Designing a minibinder against a CBS domain-containing protein

Our target was a CBS domain-containing protein from Planctomycetota, and the sequence used may represent just one domain of it. The site was a mostly helical surface, with a stretch of hydrophobic side chains bordered by arginines and acidic residues.

Here is the target: MYETKAIMSRDVVHVHPETPIGQVLELLIENDITGVPVVESDGELVGIVTEKDMIGLLVGQETPSGTARDYMTEEVLSFDENDDIIAVCECLTKNHLRRVPILSDGRLVGIISRRDLIKYIMEPIDR

And here is the starting binder, 63 residues long: MTKEEIIKKIMEKFNITEEGVIMLVILFDGVMKYGGDDEPYFEMIEEKYPDLIELLKEYIELQ

Predicted structure:
């Protein structure tokens, strides 16, 4: 039986609502990721800023102003660390997502990618 | 073979749980239909475990 909390990556790149949007863009580029979770000081997941959100700023050709709160999407597809891992797998595939945030009582505790799932499933074969 | 028989064969030959096989089928079907970032990872699996990929293809094609 595969548990979501056993598969998830716990070292999650994230930002805060007050993070300047230019820094968010740098994080997306530096980490080669398409979206970054936005969390409050207590760890509560409150949004996500995606590469799509940033494309409009790049076209404007001005230094972007504002914060992650100004650009974030508040309705975030996420799962609890105790949720069924098959449901996570289905969500990633159905919605064409690279990764989904994993929560504990609304707080960001991890992230799962399709690659993480494949790696974990295949791990016994390599032993 | 039936889908159930393919699952059992993968479980036995590769020592993967039934839940793991179900997840591989979902992920592989997604790559076959839409492509994606994990496509190169399945290519690496095919190089090392070509009969696993063939069984996954057979499973998907039974629809």
């Amino acid at each position: 039986m595969y548990e979501t909390k056993a598969i998830m990556s716990r070292d999650v790149v994230h930002v805060h609502p007050e993070t300047p949007i230019g820094q968010v863009l740098e994080l997306l580029i530096e980490n080669d990721i398409t979206g970054v979770p936005v969390v409050e000081s207590d760890g509560e997941l409150v949004g996500i800023v995606t590469e799509k959100d940033m494309i409009g700023l790049l076209v404007g050709q001005e230094t972007p102003s504002g914060t992650a709160r100004d650009y974030m999407t508040e309705e975030v597809l996420s799962f609890d660390e105790n949720d069924d891992i098959i449901a996570v797998c289905e969500c990633l595939t159905k919605n064409h997502l690279r990764r989904v945030p994993i929560l504990s009582d609304g707080r960001l505790v991890g992230i799962i990618s399709r690659r993480d799932l494949i790696k974990y499933i295949m791990e016994p074969i390599d032993r | 073979m039936t889908k159930e028989e393919i699952i059992k064969k993968i479980m036995e030959k590769f020592n993967i749980t039934e839940e793991g096989v179900i997840m591989l089928v979902i992920l592989f079907d997604g790559v076959m239909k839409y492509g994606g970032d994990d496509e190169p990872y399945f290519e690496m699996i095919e190089e090392k475990y070509p009969d696993l990929i063939e069984l996954l293809k057979e499973y998907i094609e039974l629809q």

All the structures and binding effects that follow were inferred by computation, and none was measured.

At the outset, the binder's second helix laid I22, M23, L24, I26 and L27 across a patch that included target I86, C89, I118 and I121. Further along the binder, D37, D38 and K48 formed salt bridges with target R98, R114 and D126, respectively. Each candidate made one change to the best binder up to that point, which we will call the parent sequence, and was compared with it.

1. We began with L24Q, in the second helix, where the leucine rested against target I121 and M122. The modelled interface deteriorated sharply, and the change was dropped. Glutamine still reached I121 but not M122, and binder I26 and L27 lost touch with target T93 and I118, respectively. A polar amide is costly to bury without a hydrogen-bonding partner, which probably made it a poor match for this greasy patch.

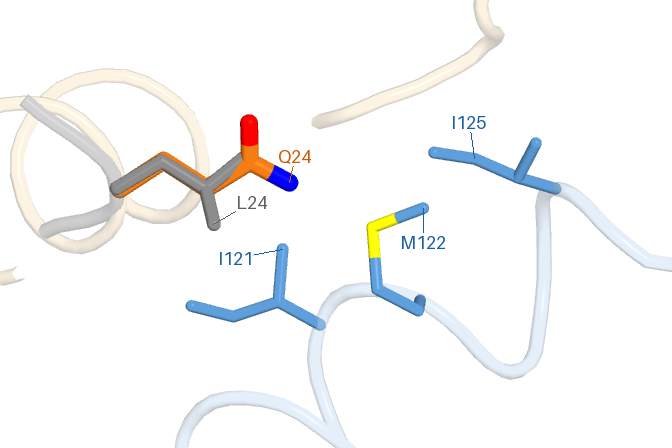
The L24Q change, with the old side chain in gray, the new one in orange, and target I121, M122 and I125 in blue. The close-ups each come from a single predicted structure, whose polar contacts are dashed; some don't hold up in repeat predictions, and the text doesn't count them.

2. E19V replaced a glutamate in the same helix that touched target Y2 and I86, hydrogen-bonded to the Y2 backbone, and lay near the like charge of target D84. By the model, this candidate was less likely to bind, so glutamate stayed. Valine kept the packing but not the hydrogen bond, while binder T17 gained contact with Y2 and binder Y41 bonded to target R115. In this parent sequence, losing the backbone bond may have cost more than a short nonpolar side chain could repay.

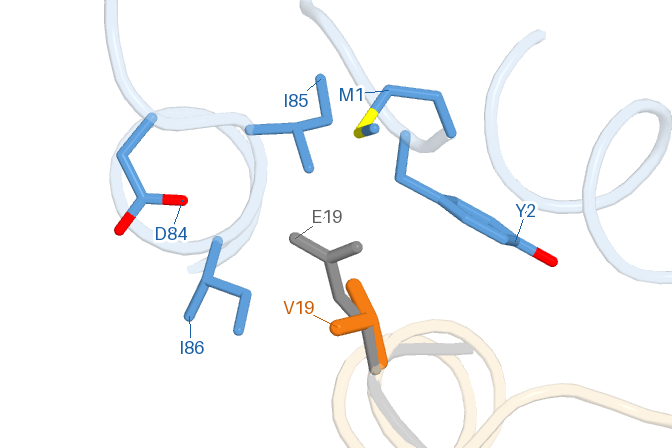
E19V beside target M1, Y2, D84, I85 and I86.

3. Further along the second helix, G30D replaced a glycine that only grazed target T93. The modelled interface improved, and this candidate became the parent sequence. Aspartate settled against T93 and formed a salt bridge with target R114, a charge pairing that plausibly explains the gain. Other contacts shifted both ways: binder T17 and M23 picked up target Y2 and I86, while binder I16 and I26 let go of target I125 and E90.

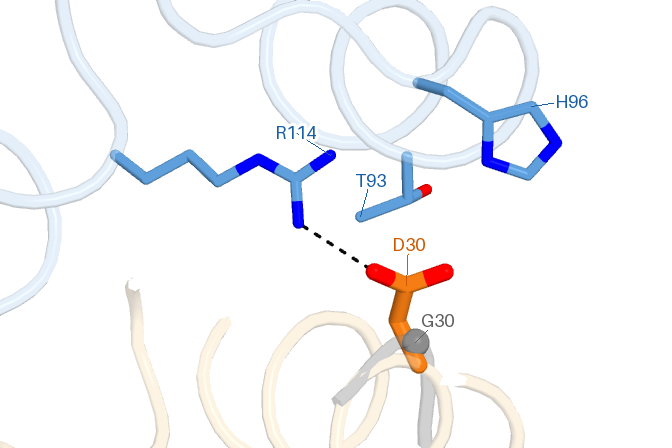
G30D with target T93, H96 and R114.

4. In the third helix, Y41W exchanged a tyrosine that by then lay against target R115 and I118 and hydrogen-bonded to R115. Predicted binding was about the same, and the tyrosine was retained. Tryptophan touched only I118, and the losses elsewhere included the salt bridge from binder D37 to target R98. The contacts alone do not explain why this cost so little.

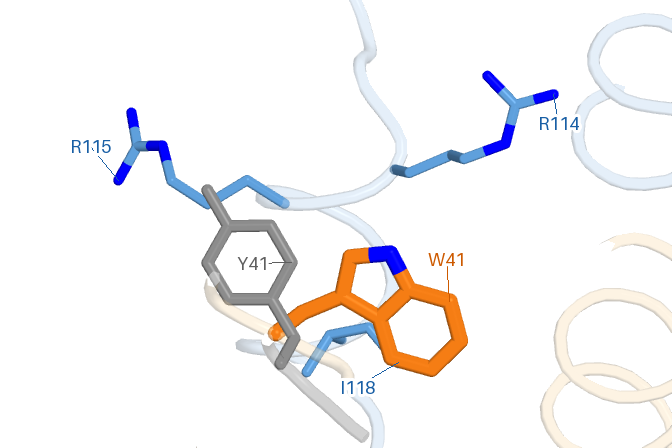
Y41W near target R114, R115 and I118.

5. Back in the second helix, I22N altered an isoleucine that leaned on target I86. This candidate was predicted to bind more weakly and was set aside. Asparagine scarcely reached I86, so the likely cause was the loss of a snug contact between hydrophobic side chains. A new contact between binder E19 and target I85 did not make up for it.

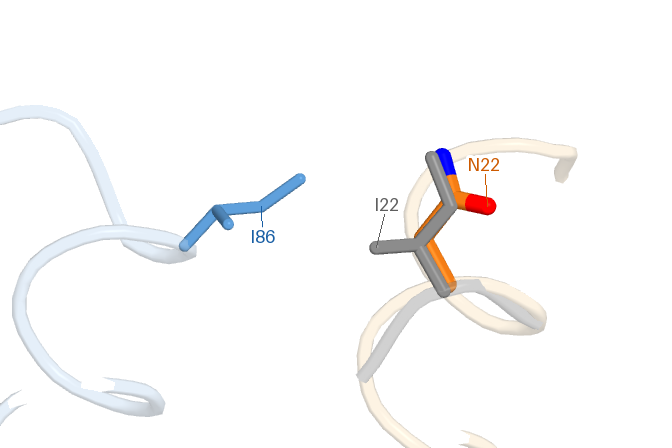
I22N opposite target I86.

6. G20S, also in the second helix, replaced a glycine that was only just in contact with target Y2 and I121. The model made this candidate more likely to bind, and serine joined D30 in the parent sequence. It packed against I121, while binder I16 gained target P124 and I125 and binder I26 regained E90. In exchange, several contacts went, including binder L24 with target M122 and binder L27 with target I118. Perhaps serine filled a small gap, and it may also have steadied the helix relative to flexible glycine.

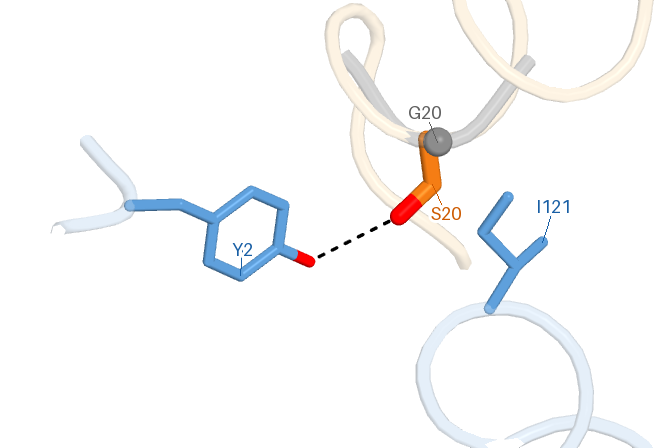
G20S alongside target Y2 and I121.

7. Y41I put a branched aliphatic residue in place of the tyrosine, which still hydrogen-bonded to target R115 and touched both R115 and I118. The modelled interface was neither better nor worse, so the parent sequence stood. Isoleucine kept both packing partners without the hydrogen bond, and binder F42 came into contact with I118. Taken with the tryptophan result, this suggested that the bond was dispensable and that various bulky side chains could cover I118.

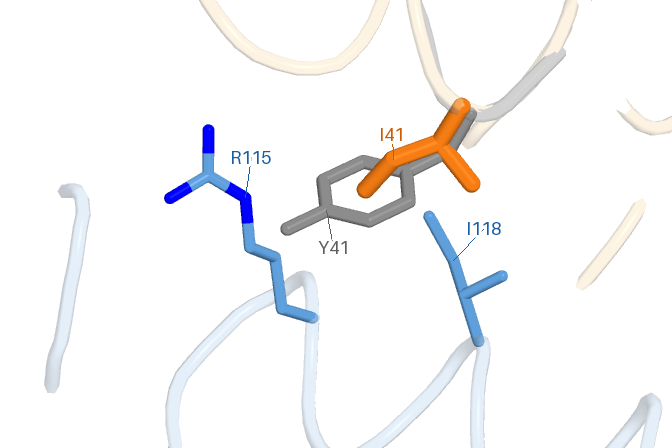
Y41I with target R115 and I118.

8. E61A shortened a glutamate in the fourth helix that had no lasting contact with the target. Predicted binding held steady, and the change was not kept. Alanine made no lasting contact either, so the position presumably lay too far from the interface to matter.

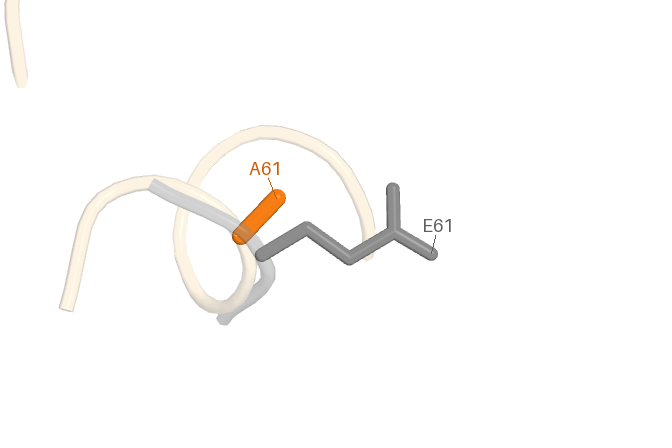
E61A, with no target residue close enough to be drawn.

9. D38T changed a third-helix aspartate that touched target R114 and I118 and formed a salt bridge with R114. By the model, the candidate was about as likely to bind as the parent sequence, which remained in place. Threonine preserved the packing and gave up the charge pair, but neighbouring binder D37 formed its own bridge to R114. That handover may have cushioned the loss.

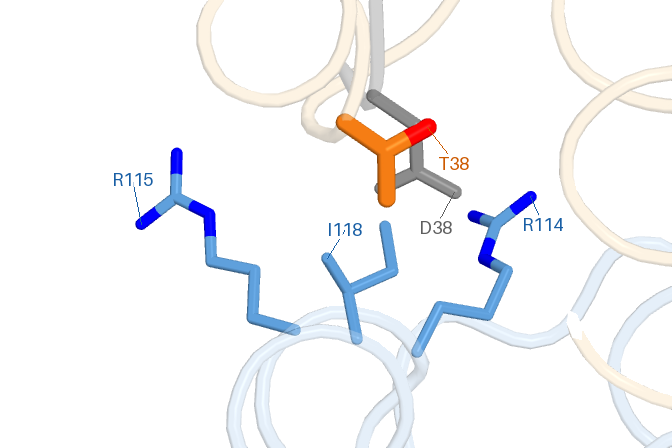
D38T next to target R114, R115 and I118.

10. M23L took us to the middle of the second helix's contact face, where methionine nestled among target I85, I86, C89 and I121. There was no real difference in predicted binding, and methionine stayed. Leucine reached all the same residues, which suggested that this patch could accept either shape of a similarly sized hydrophobic side chain.

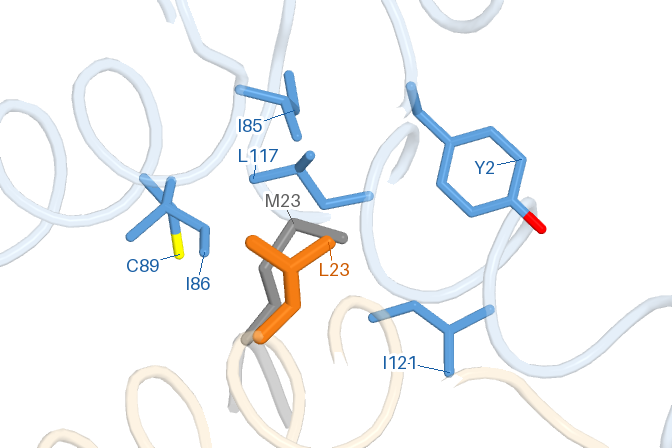
M23L among target Y2, I85, I86, C89, L117 and I121.

11. E19Y revisited the glutamate, which in this parent sequence touched target I86 and sat near D84, but no longer bonded to the Y2 backbone. The modelled interface came out about level, and the change was not carried forward. Tyrosine lay against Y2 and I86 and removed the like-charge pairing. Those benefits may have been offset by the cost of accommodating a large ring, though the contacts did not show this.

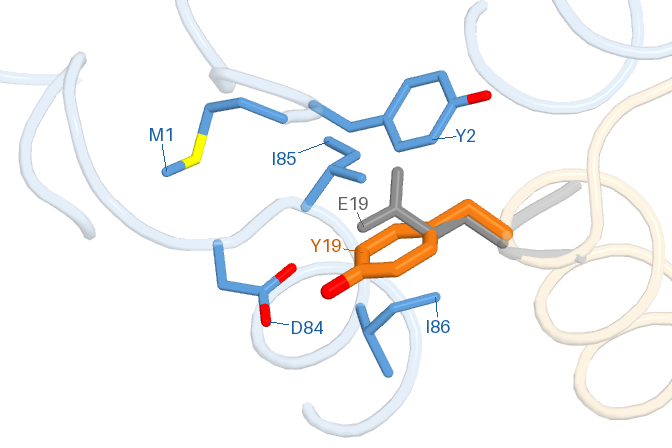
E19Y near target M1, Y2, D84, I85 and I86.

12. I16Y lay in the loop between the first two helices, where isoleucine rested on target P124 and I125. The candidate was predicted to bind far more weakly and was discarded. Tyrosine lost both partners and merely brushed target I121 and M122, while binder S20 and L52 lost their respective contacts with those same residues. The ring probably could not fit where isoleucine had been and disturbed the packing around it.

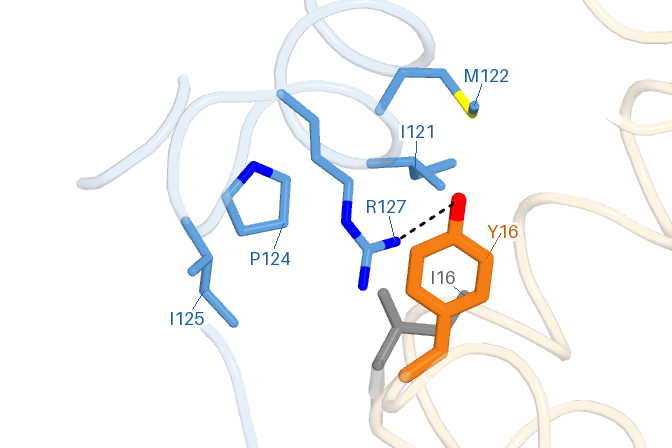
I16Y with target I121, M122, P124, I125 and R127.

13. E19I again replaced the glutamate that touched target I86 close to the negative charge of D84. Tighter binding was predicted, and isoleucine entered the parent sequence alongside S20 and D30. It kept the I86 contact without the repulsion, and binder L27 gained target L117, though binder I26 lost E90. Removing the charge cannot be the whole story, since valine and tyrosine did that too. Isoleucine may simply have fitted best, although valine was tried in an earlier parent sequence, where there was a hydrogen bond to lose.

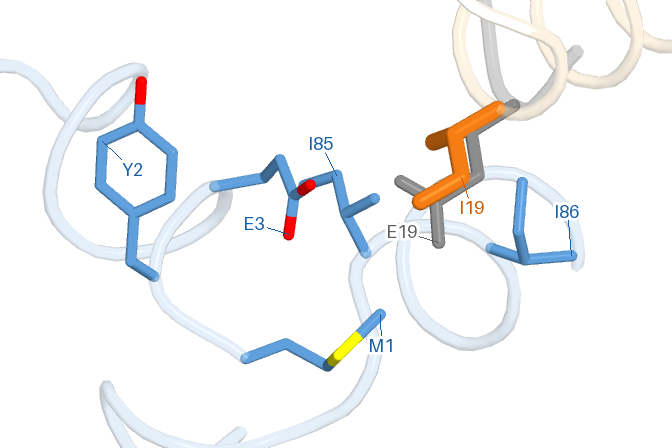
E19I beside target M1, Y2, E3, I85 and I86.

14. L27E exchanged a second-helix leucine that lay against target C89 and L117, not far from R114. By the model, this candidate was much less likely to bind, and leucine was kept. No reliable bound arrangement emerged, so there were no new contacts to interpret. A reasonable inference is that burying a charge in this hydrophobic patch was too costly, even with an arginine nearby.

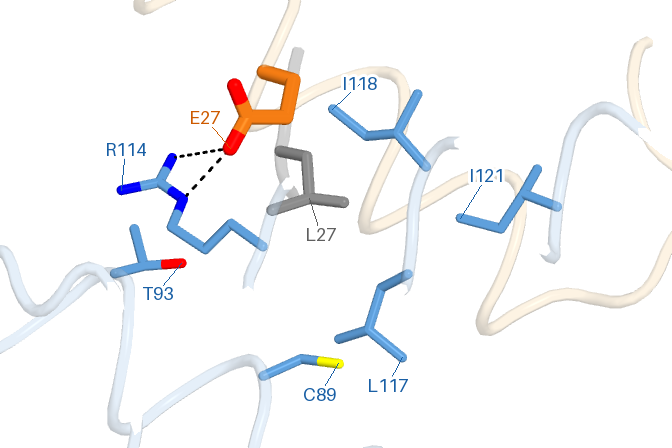
L27E with target C89, T93, R114, L117, I118 and I121.

15. In the fourth helix, L52M replaced a leucine in contact with target M122. The modelled interface fared much as before, and the parent sequence was unchanged. Methionine only skimmed M122 and I125, which hinted that close packing at this position contributed little.

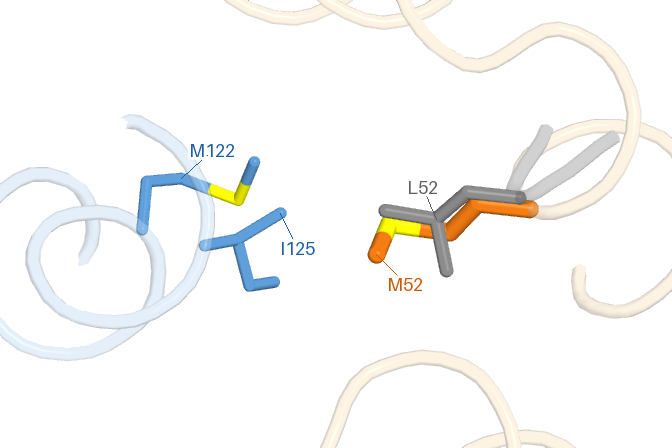
L52M near target M122 and I125.

16. M23L was tried again, this time with I19 present and the methionine touching target I85, C89 and I121. Predicted binding stayed about the same, so the change was not adopted. Leucine held those contacts and added target I86, again suggesting that the two side chains were interchangeable here.

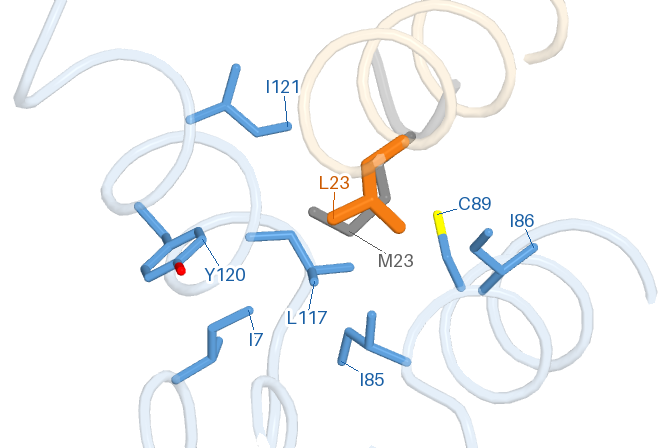
M23L among target I7, I85, I86, C89, L117, Y120 and I121.

The best design overall carried E19I/G20S/G30D and was, by the model, far more likely to bind than the starting binder, with a confidently predicted interface. Its sequence was: MTKEEIIKKIMEKFNITEISVIMLVILFDDVMKYGGDDEPYFEMIEEKYPDLIELLKEYIELQ

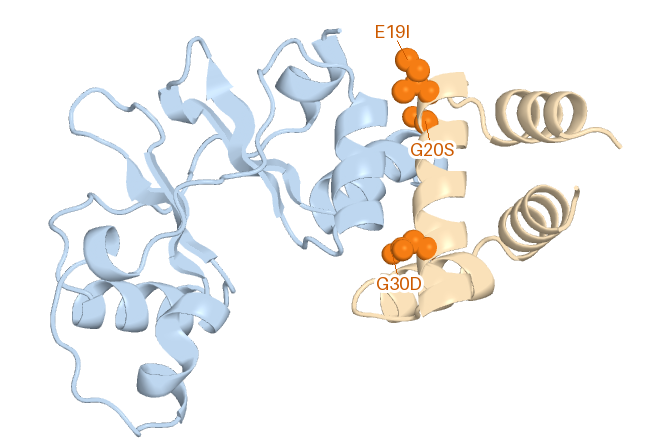
The whole final complex, with the target in pale blue, the binder in pale orange, and the side chains changed by E19I/G20S/G30D as orange spheres.

So what did this target want from a binder? Above all, the predictions favored a hydrophobic face on the second helix: I19 and I22 against target I86, methionine or leucine at 23 among target I85, C89 and I121, L24 on target I121, and L27 on target C89 and L117. They also preferred serine to glycine at binder position 20, and isoleucine to tyrosine at loop position 16, against target P124 and I125.

Around that core, the predictions favored an aspartate at binder position 30, paired with target R114. Binder D37, D38 and K48 supplied further salt bridges, and Y49 hydrogen-bonded to target D126 and the I125 backbone, although of these only D38 was varied. Binder positions 38, 41, 52 and 61 tolerated the changes tried without benefiting from them. What to avoid, by the model, was a polar or charged side chain at 22, 24 or 27, a large ring at 16, and, at least in the starting binder, valine at 19.